Designing a minibinder against a cyclic nucleotide-binding domain-containing protein from an Acidimicrobiia bacterium

Target sequence: MPTGDLTHIDHPLLEGLSEEHMRMIAGCAWGDRFEEGEYLFREGEIADRAYLISAGRLALELDGGQRGVIRISTIGAKEVAGFSWIFPPHRWGENGRVVEPVEATVLDGEALRKLKSADHSFGYELLKRFAVVMVTRLQSTRLQLLDVYGDHS

Starting binder: MDDIKFYFKYYSFIYKLLIELLYQIFEEKNDDDDDDDDDRPIAAAIKNTKEAKELYRFIIDDN

In silico complex, binder last:
Amino acid sequence: MPTGDLTHIDHPLLEGLSEEHMRMIAGCAWGDRFEEGEYLFREGEIADRAYLISAGRLALELDGGQRGVIRISTIGAKEVAGFSWIFPPHRWGENGRVVEPVEATVLDGEALRKLKSADHSFGYELLKRFAVVMVTRLQSTRLQLLDVYGDHS
Amino acid sequence: MDDIKFYFKYYSFIYKLLIELLYQIFEEKNDDDDDDDDDRPIAAAIKNTKEAKELYRFIIDDN
């Protein structure tokens, strides 16, 4: 299904990949656009994708029960949404809702898992890059926790 | 203040996934460890997660 040409994709996740690894990503990727109000994913759904955001903004949300939807953060250009495709049971742990029209390179998670298993050099490079993304996400969430925690009335 | 538990939930979810990812990185690299391979991939990933380690300590110490 991916038929895109990624030779001009300018996203930090892909910086410095060899030509061989870039071609492998291109075989698993396509460009797409999502409009305000769309959900790229919902908590509990099958996680088959990662999104390399080039423009727009995506809200990361949790179901707060009686409090309604809790917006944890927003992410935008040069950021990545989607880590759950890597880990069994491959289910989203949060919602991703478009709040400004998003342009993204979408990665097919099932295809990436197969490539990762078939080519360990590719798998190592790919997972290492996602580790950096996840560290960044932890740090930003920590800063939000510190902000909320320090707001004592 | 009630909202802080949702930020903790999300942080814990991402932290758990990161730990599992680091183990996968180790497995992807370490297919033959008696030649010139070592645990450098895991060490490098851990080194790059200094802020994550500090935030983890903050959460654990504050709970």

All structures and changes in binding described here are computed predictions, and none has been confirmed by measurement.

1. Q: Claim: the L18F/E51Y variant is predicted to bind better than the starting design. Agree or disagree? A: Disagree; it comes out about equal. In the binder's first helix, F18 covers the same nonpolar patch as leucine did, target A131, M134, V135 and L138. In its second helix, E51 only grazes the target and Y51 finds no lasting partner. The starting design remains the running best.

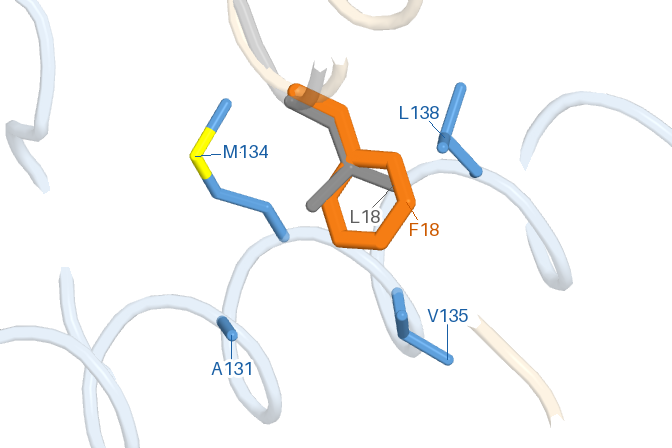
L18F beside target A131, M134, V135 and L138, with the old side chain gray, the new one orange and target residues blue, as in all the close-ups. Each close-up shows one of several predicted models, with close polar atoms joined by dashes; the text goes by what most predictions agree on, which may be fewer bonds.

2. Q: Does E54W/D62N cost us any predicted binding? A: No cost; binding holds. Binder position 54, previously unengaged, now lays a tryptophan against target R142, L145 and L146, while position 62 still just brushes target Y149. Binder F8 loses target L145, which may offset the new surface. Neither replacement is kept.

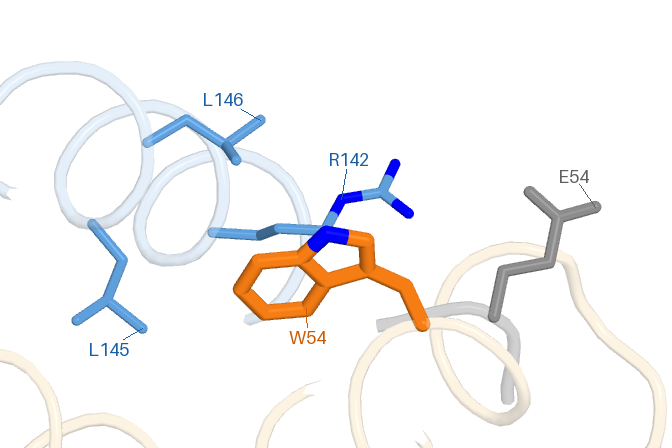
E54W with target R142, L145 and L146.

3. Q: Does D3L/I4L make this a weaker binder in the model? A: No, a stronger one. Near the start of the binder's first helix, position 3 trades a salt bridge with target R67 for nonpolar contact with target I70. Binder L4 keeps target V148 and Y149 and adds L145. Burying more hydrophobic surface may be worth more than the charge pair, though neither replacement is tested alone. This variant becomes the running best.

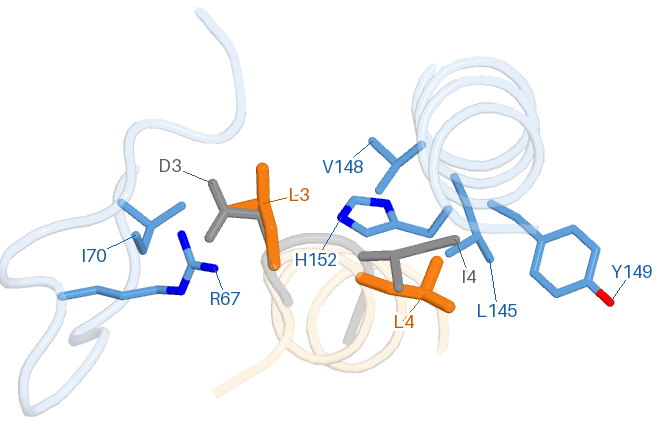
D3L/I4L among target R67, I70, L145, V148 and Y149.

4. Q: True or false: compared with the running best, L21A changes predicted binding very little. A: False; binding improves. Binder L21 lies against target I86, F87, L127 and A131, whereas alanine reaches only F87. Nearby, binder L18 gains target A131 and binder Q24 gains target L127. Perhaps the leucine crowds this spot and a methyl group lets the helix settle. L21A is carried forward.

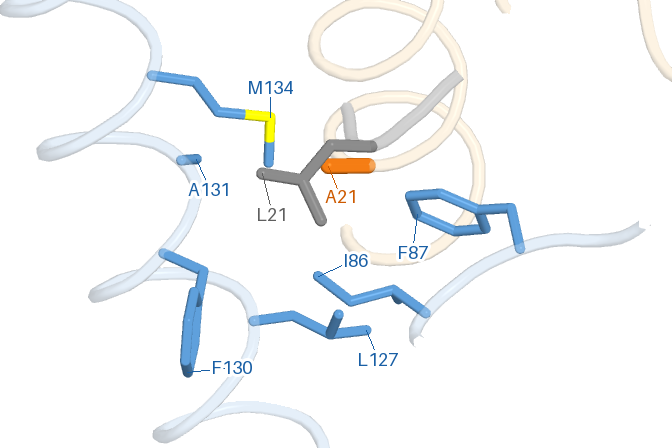
L21A with target I86, F87, L127 and A131.

5. Q: Claim: Y11F gives a better predicted binder than the running best. Agree or disagree? A: Disagree; it's about equal. With or without its hydroxyl, the binder's ring rests on target L138, T141, R142 and L145, so the ring appears to be the useful part. Y11 stays.

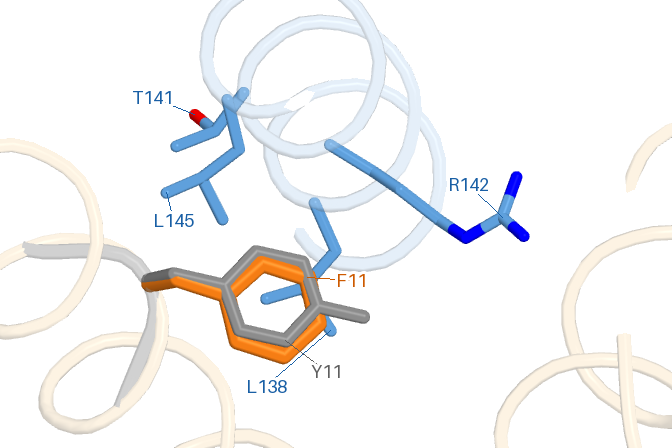
Y11F against target L138, T141, R142 and L145.

6. Q: Does F13M/I14F cost us anything in modelled binding? A: Yes, a great deal. In the running best, binder F13 touches target G93 and binder I14 nestles among target F83, M134 and L138. The variant cannot be placed reliably, so its contacts are unknown. A rigid ring may be too large for position 14, but F13M could also contribute. Both are discarded.

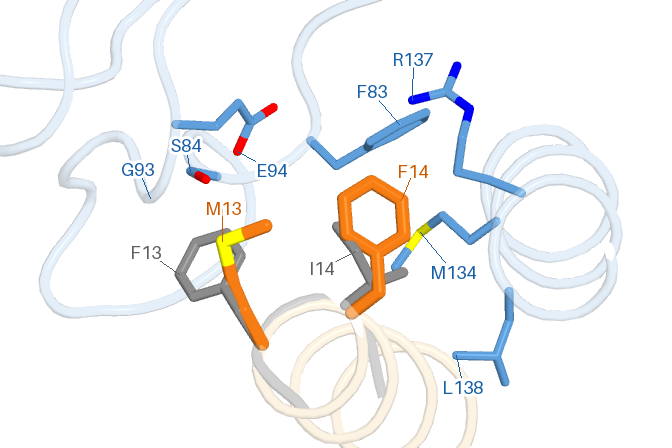
F13M/I14F near target F83, G93, M134 and L138.

7. Q: Is Y10D/K29W expected to make this a weaker binder? A: Yes, far weaker. Binder Y10 lies among target I72, E94, R137 and T141 and hydrogen-bonds to R137, while binder K29 leans on target Y124. No trustworthy arrangement emerges for the variant. Aspartate would remove a broad ring and put a negative charge near target E94, a plausible cause, although K29W cannot be cleared. Neither is kept.

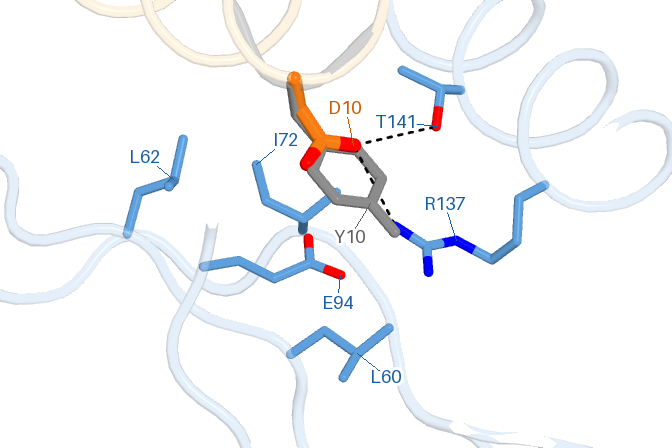
Y10D with target I72, E94, R137 and T141.

8. Q: True or false: Y15L/E28Y leaves predicted binding close to that of the running best. A: False; binding improves. Binder position 15 touches target L138 either way. At the end of the first helix, binder E28 meets only target Y124, but Y28 spreads across K116, H120, G123, Y124 and L127 and hydrogen-bonds to the K116 backbone. A flat ring with a polar tip suits that mixed surface and probably explains the gain, though it is not tested alone. Both replacements join the running best.

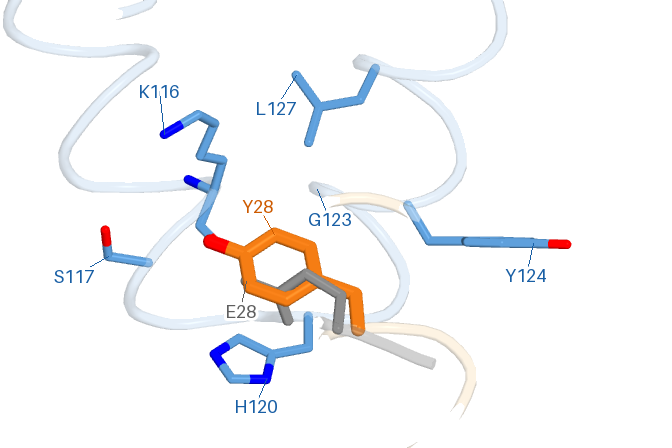
E28Y with target K116, H120, G123, Y124 and L127.

9. Q: Claim: F6I/I14L outdoes the running best in predicted binding. Agree or disagree? A: Disagree; the two are about level. Binder I6 meets target L62, G64 and I70, just as phenylalanine does. Binder L14 keeps target F83 and L138 and exchanges M134 for R137 and T141. Both sites seem to accept another nonpolar side chain of moderate size. The running best is unchanged.

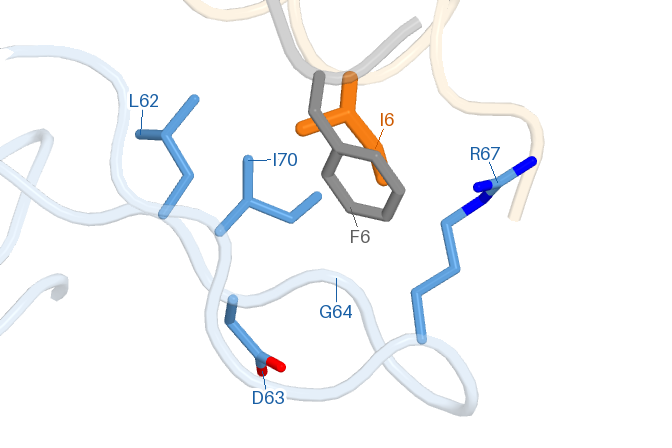
F6I beside target L62, G64 and I70.

10. Q: Does Y11F, made on the current running best, cost any predicted binding? A: No cost; binding holds. The binder's ring again contacts target L138, T141, R142 and L145, and the changes at positions 15 and 28 seem to give the hydroxyl no new role. Tyrosine is retained.

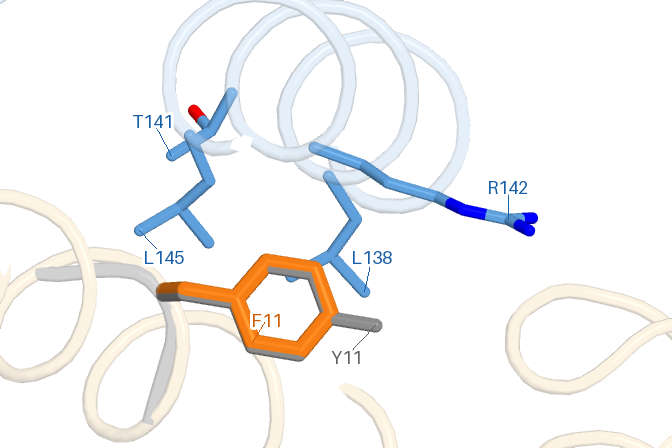
Y11F with target L138, T141, R142 and L145.

11. Q: Does I14V/F58L weaken the binder in the model? A: No, binding is essentially unchanged. Binder V14 still reaches target F83, M134 and L138, and adds R137. In the second helix, shortening binder F58 to leucine gives up contact with target R142. Position 14 apparently tolerates a smaller aliphatic group, but neither replacement is adopted.

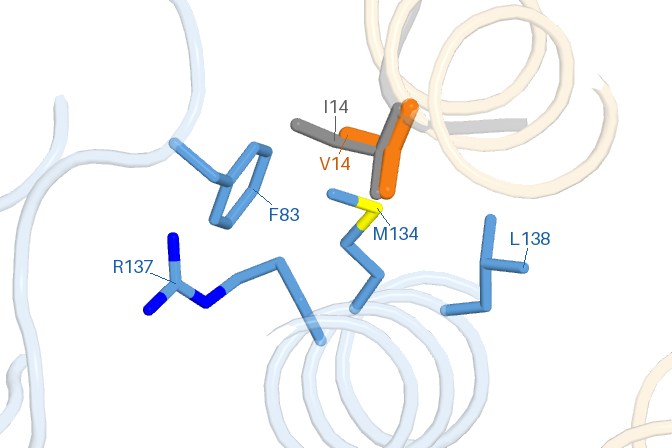
I14V among target F83, M134, R137 and L138.

12. Q: True or false: compared with the running best, F13I/L18A changes computed binding very little. A: True. Binder I13 takes over the contact with target G93. Binder L18 covers target A131, M134, V135 and L138, whereas alanine only skims M134 and L138. The contacts do not explain why that loss is so cheap. The variant is set aside.

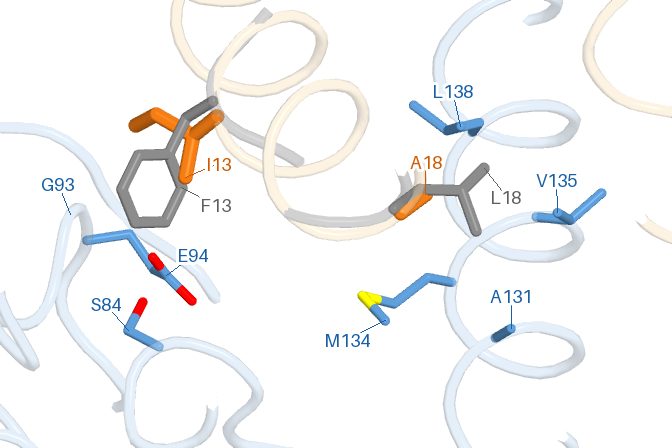
F13I/L18A with target G93, A131, M134, V135 and L138.

13. Q: Claim: K9E/L55Q is predicted to be a better binder than the running best. Agree or disagree? A: Disagree; it's about equal. Reversing the charge at binder position 9 removes the salt bridge to target E43. Binder L55 hardly reaches target V135, while Q55 settles against target R142. The effects may cancel, or both may be small. Neither replacement goes forward.

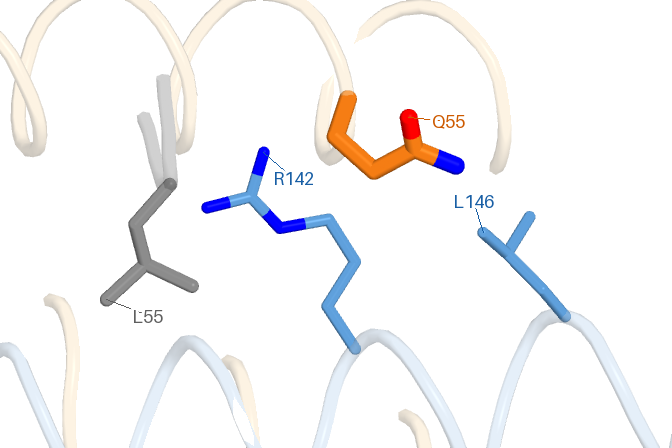
L55Q near target R142 and L146, with the old binder laid onto the new pose.

14. Q: Does L4M/F8Y cost us anything in expected binding? A: No cost; binding holds. Binder M4 keeps target V148 and Y149 but lets go of L145, which binder position 8 touches with either ring. Both replacements preserve bulk against this largely nonpolar end of the target's helix, which may be why little changes. L4 and F8 stay.

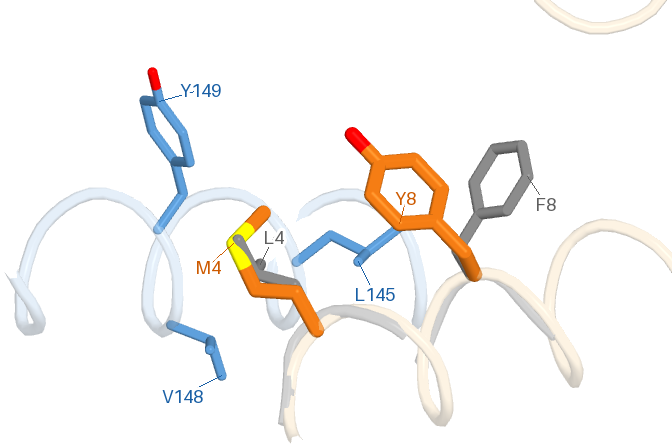
L4M/F8Y with target L145, V148 and Y149.

15. Q: Does L17M make this a weaker binder in the prediction? A: No, binding is about the same. Binder L17 contacts target F83 and F87; the longer, more flexible methionine keeps F83 and swaps F87 for S84 and M134. This looks like an even trade of mostly nonpolar surface, and the running best stands.

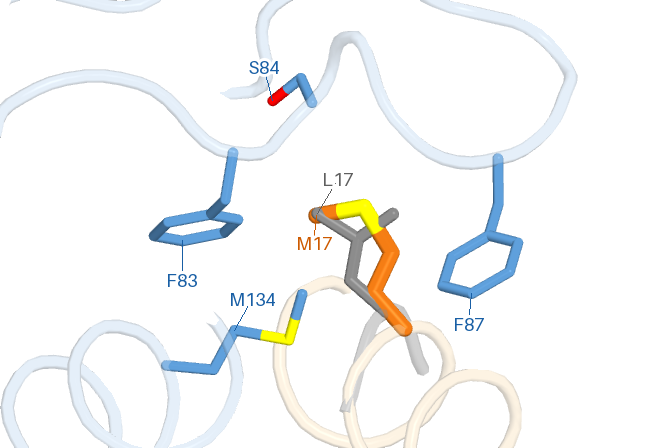
L17M among target F83, S84, F87 and M134.

16. Q: True or false: I25D has very little effect on predicted binding. A: False; binding deteriorates. Binder I25 sits against target Y124, L127 and K128, and aspartate holds none of them. Binder Q24 and Y28 also lose their hydrogen bonds to target K116. A short, charged side chain seems a poor match for this greasy patch, even with a lysine nearby, and may loosen its neighbors too. I25 is retained.

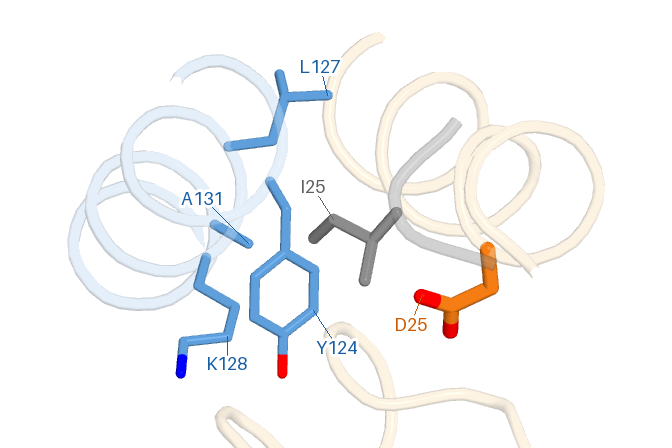
I25D with target Y124, L127 and K128.

17. Q: Claim: L17M/L55T is a better predicted binder than the running best. Agree or disagree? A: Agree, it binds better. Binder M17 keeps target F83 and F87 and adds M134. Where binder L55 hardly meets the target, T55 hydrogen-bonds to target R142 and touches L146, a good use of threonine's hydroxyl and methyl groups. Since L17M alone makes little difference, the gain likely comes from L55T or from the pairing. Both are carried forward.

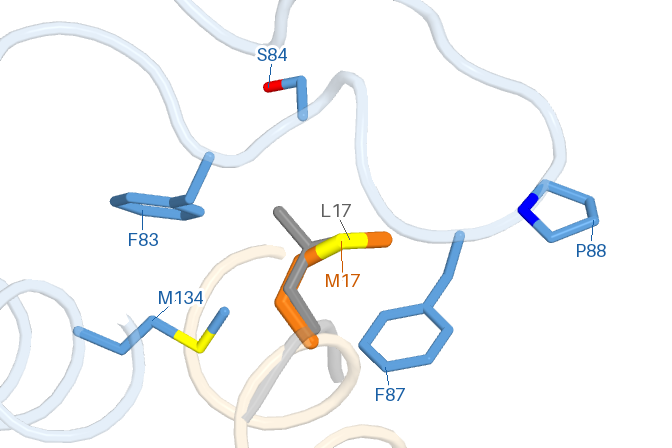
L17M with target F83, F87 and M134.

18. Q: Does Q24Y/A52F cost us any computed binding? A: Yes, the loss is large. Binder Q24 touches target F87 and L127 and hydrogen-bonds to K116. Y24 instead bonds to the K116 backbone and moves onto target G123 and Y124, surface that binder Y28 uses, and Y28 loses K116. Binder A52 touches target L138, but F52 finds no stable partner. The tyrosines may compete, or the phenylalanine may not fit; this variant cannot separate the two. It is dropped.

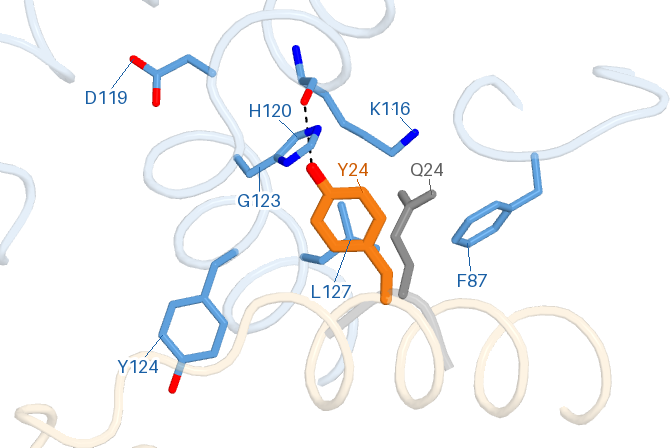
Q24Y with target F87, K116, G123, Y124 and L127.

19. Q: Does Y11F/M17I weaken predicted binding? A: No, it is about unchanged. Binder F11 keeps target L138, R142 and L145 but loses T141. Binder I17 keeps target F83 and M134 and exchanges F87 for S84. Both sites remain nonpolar and filled, which probably accounts for the tie. Neither replacement is kept.

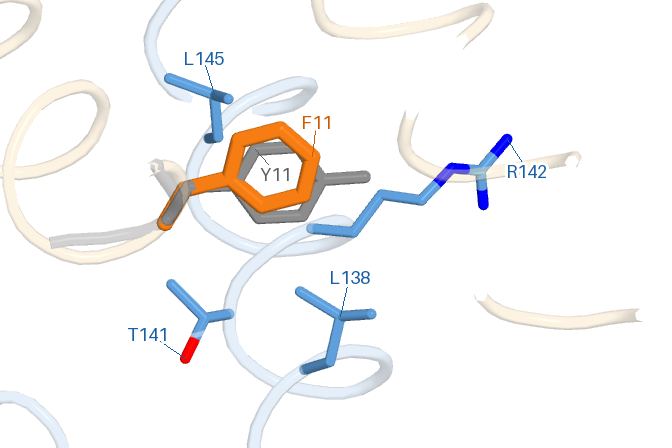
Y11F beside target L138, T141, R142 and L145.

The best design overall is variant 17, which carries D3L/I4L/Y15L/L17M/L21A/E28Y/L55T. It is predicted to bind far better than the starting design, with a confidently modelled interface.

Final binder: MDLLKFYFKYYSFILKMLIEALYQIFEYKNDDDDDDDDDRPIAAAIKNTKEAKETYRFIIDDN

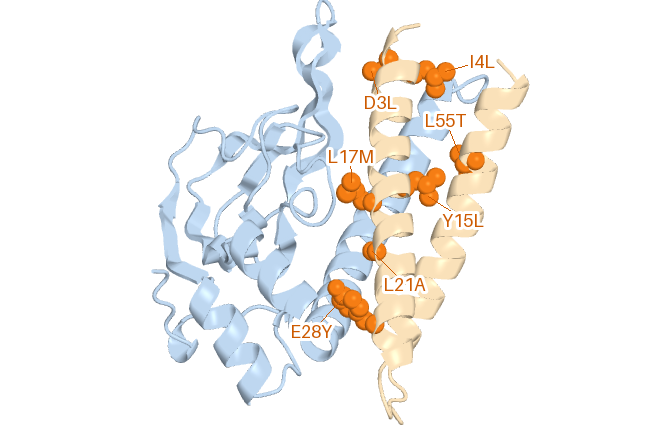
The whole final complex, with the target pale blue, the binder pale orange and the side chains that differ from the start as orange spheres.

The predictions favor a binder whose first helix lays a mostly nonpolar face along the target's helices from K116 to Y149. At one end, they favor leucines at binder positions 3 and 4, toward target I70, V148 and Y149. In the middle, aromatic rings at binder positions 7, 10 and 11 carry much of the interface, with tyrosine and phenylalanine serving equally at 11. Binder position 14 accepts isoleucine, leucine or valine, position 17 accepts leucine, methionine or isoleucine, and position 21 does better with alanine than leucine. At the other end, the favored set is binder Q24, a hydrophobic residue at 25 and tyrosine at 28, around target K116, Y124 and L127. On the second helix, a small polar threonine at binder position 55 suits target R142.

The predictions argue against aspartate at binder position 25. They also warn against F13M/I14F, Y10D/K29W and Q24Y/A52F, where the blame cannot be divided, but which suggest preserving the ring at binder position 10 and avoiding new rings in tight or occupied spaces. Larger side chains and extra contacts do not by themselves improve predicted binding; this target appears to reward a side chain whose size and polarity match its site.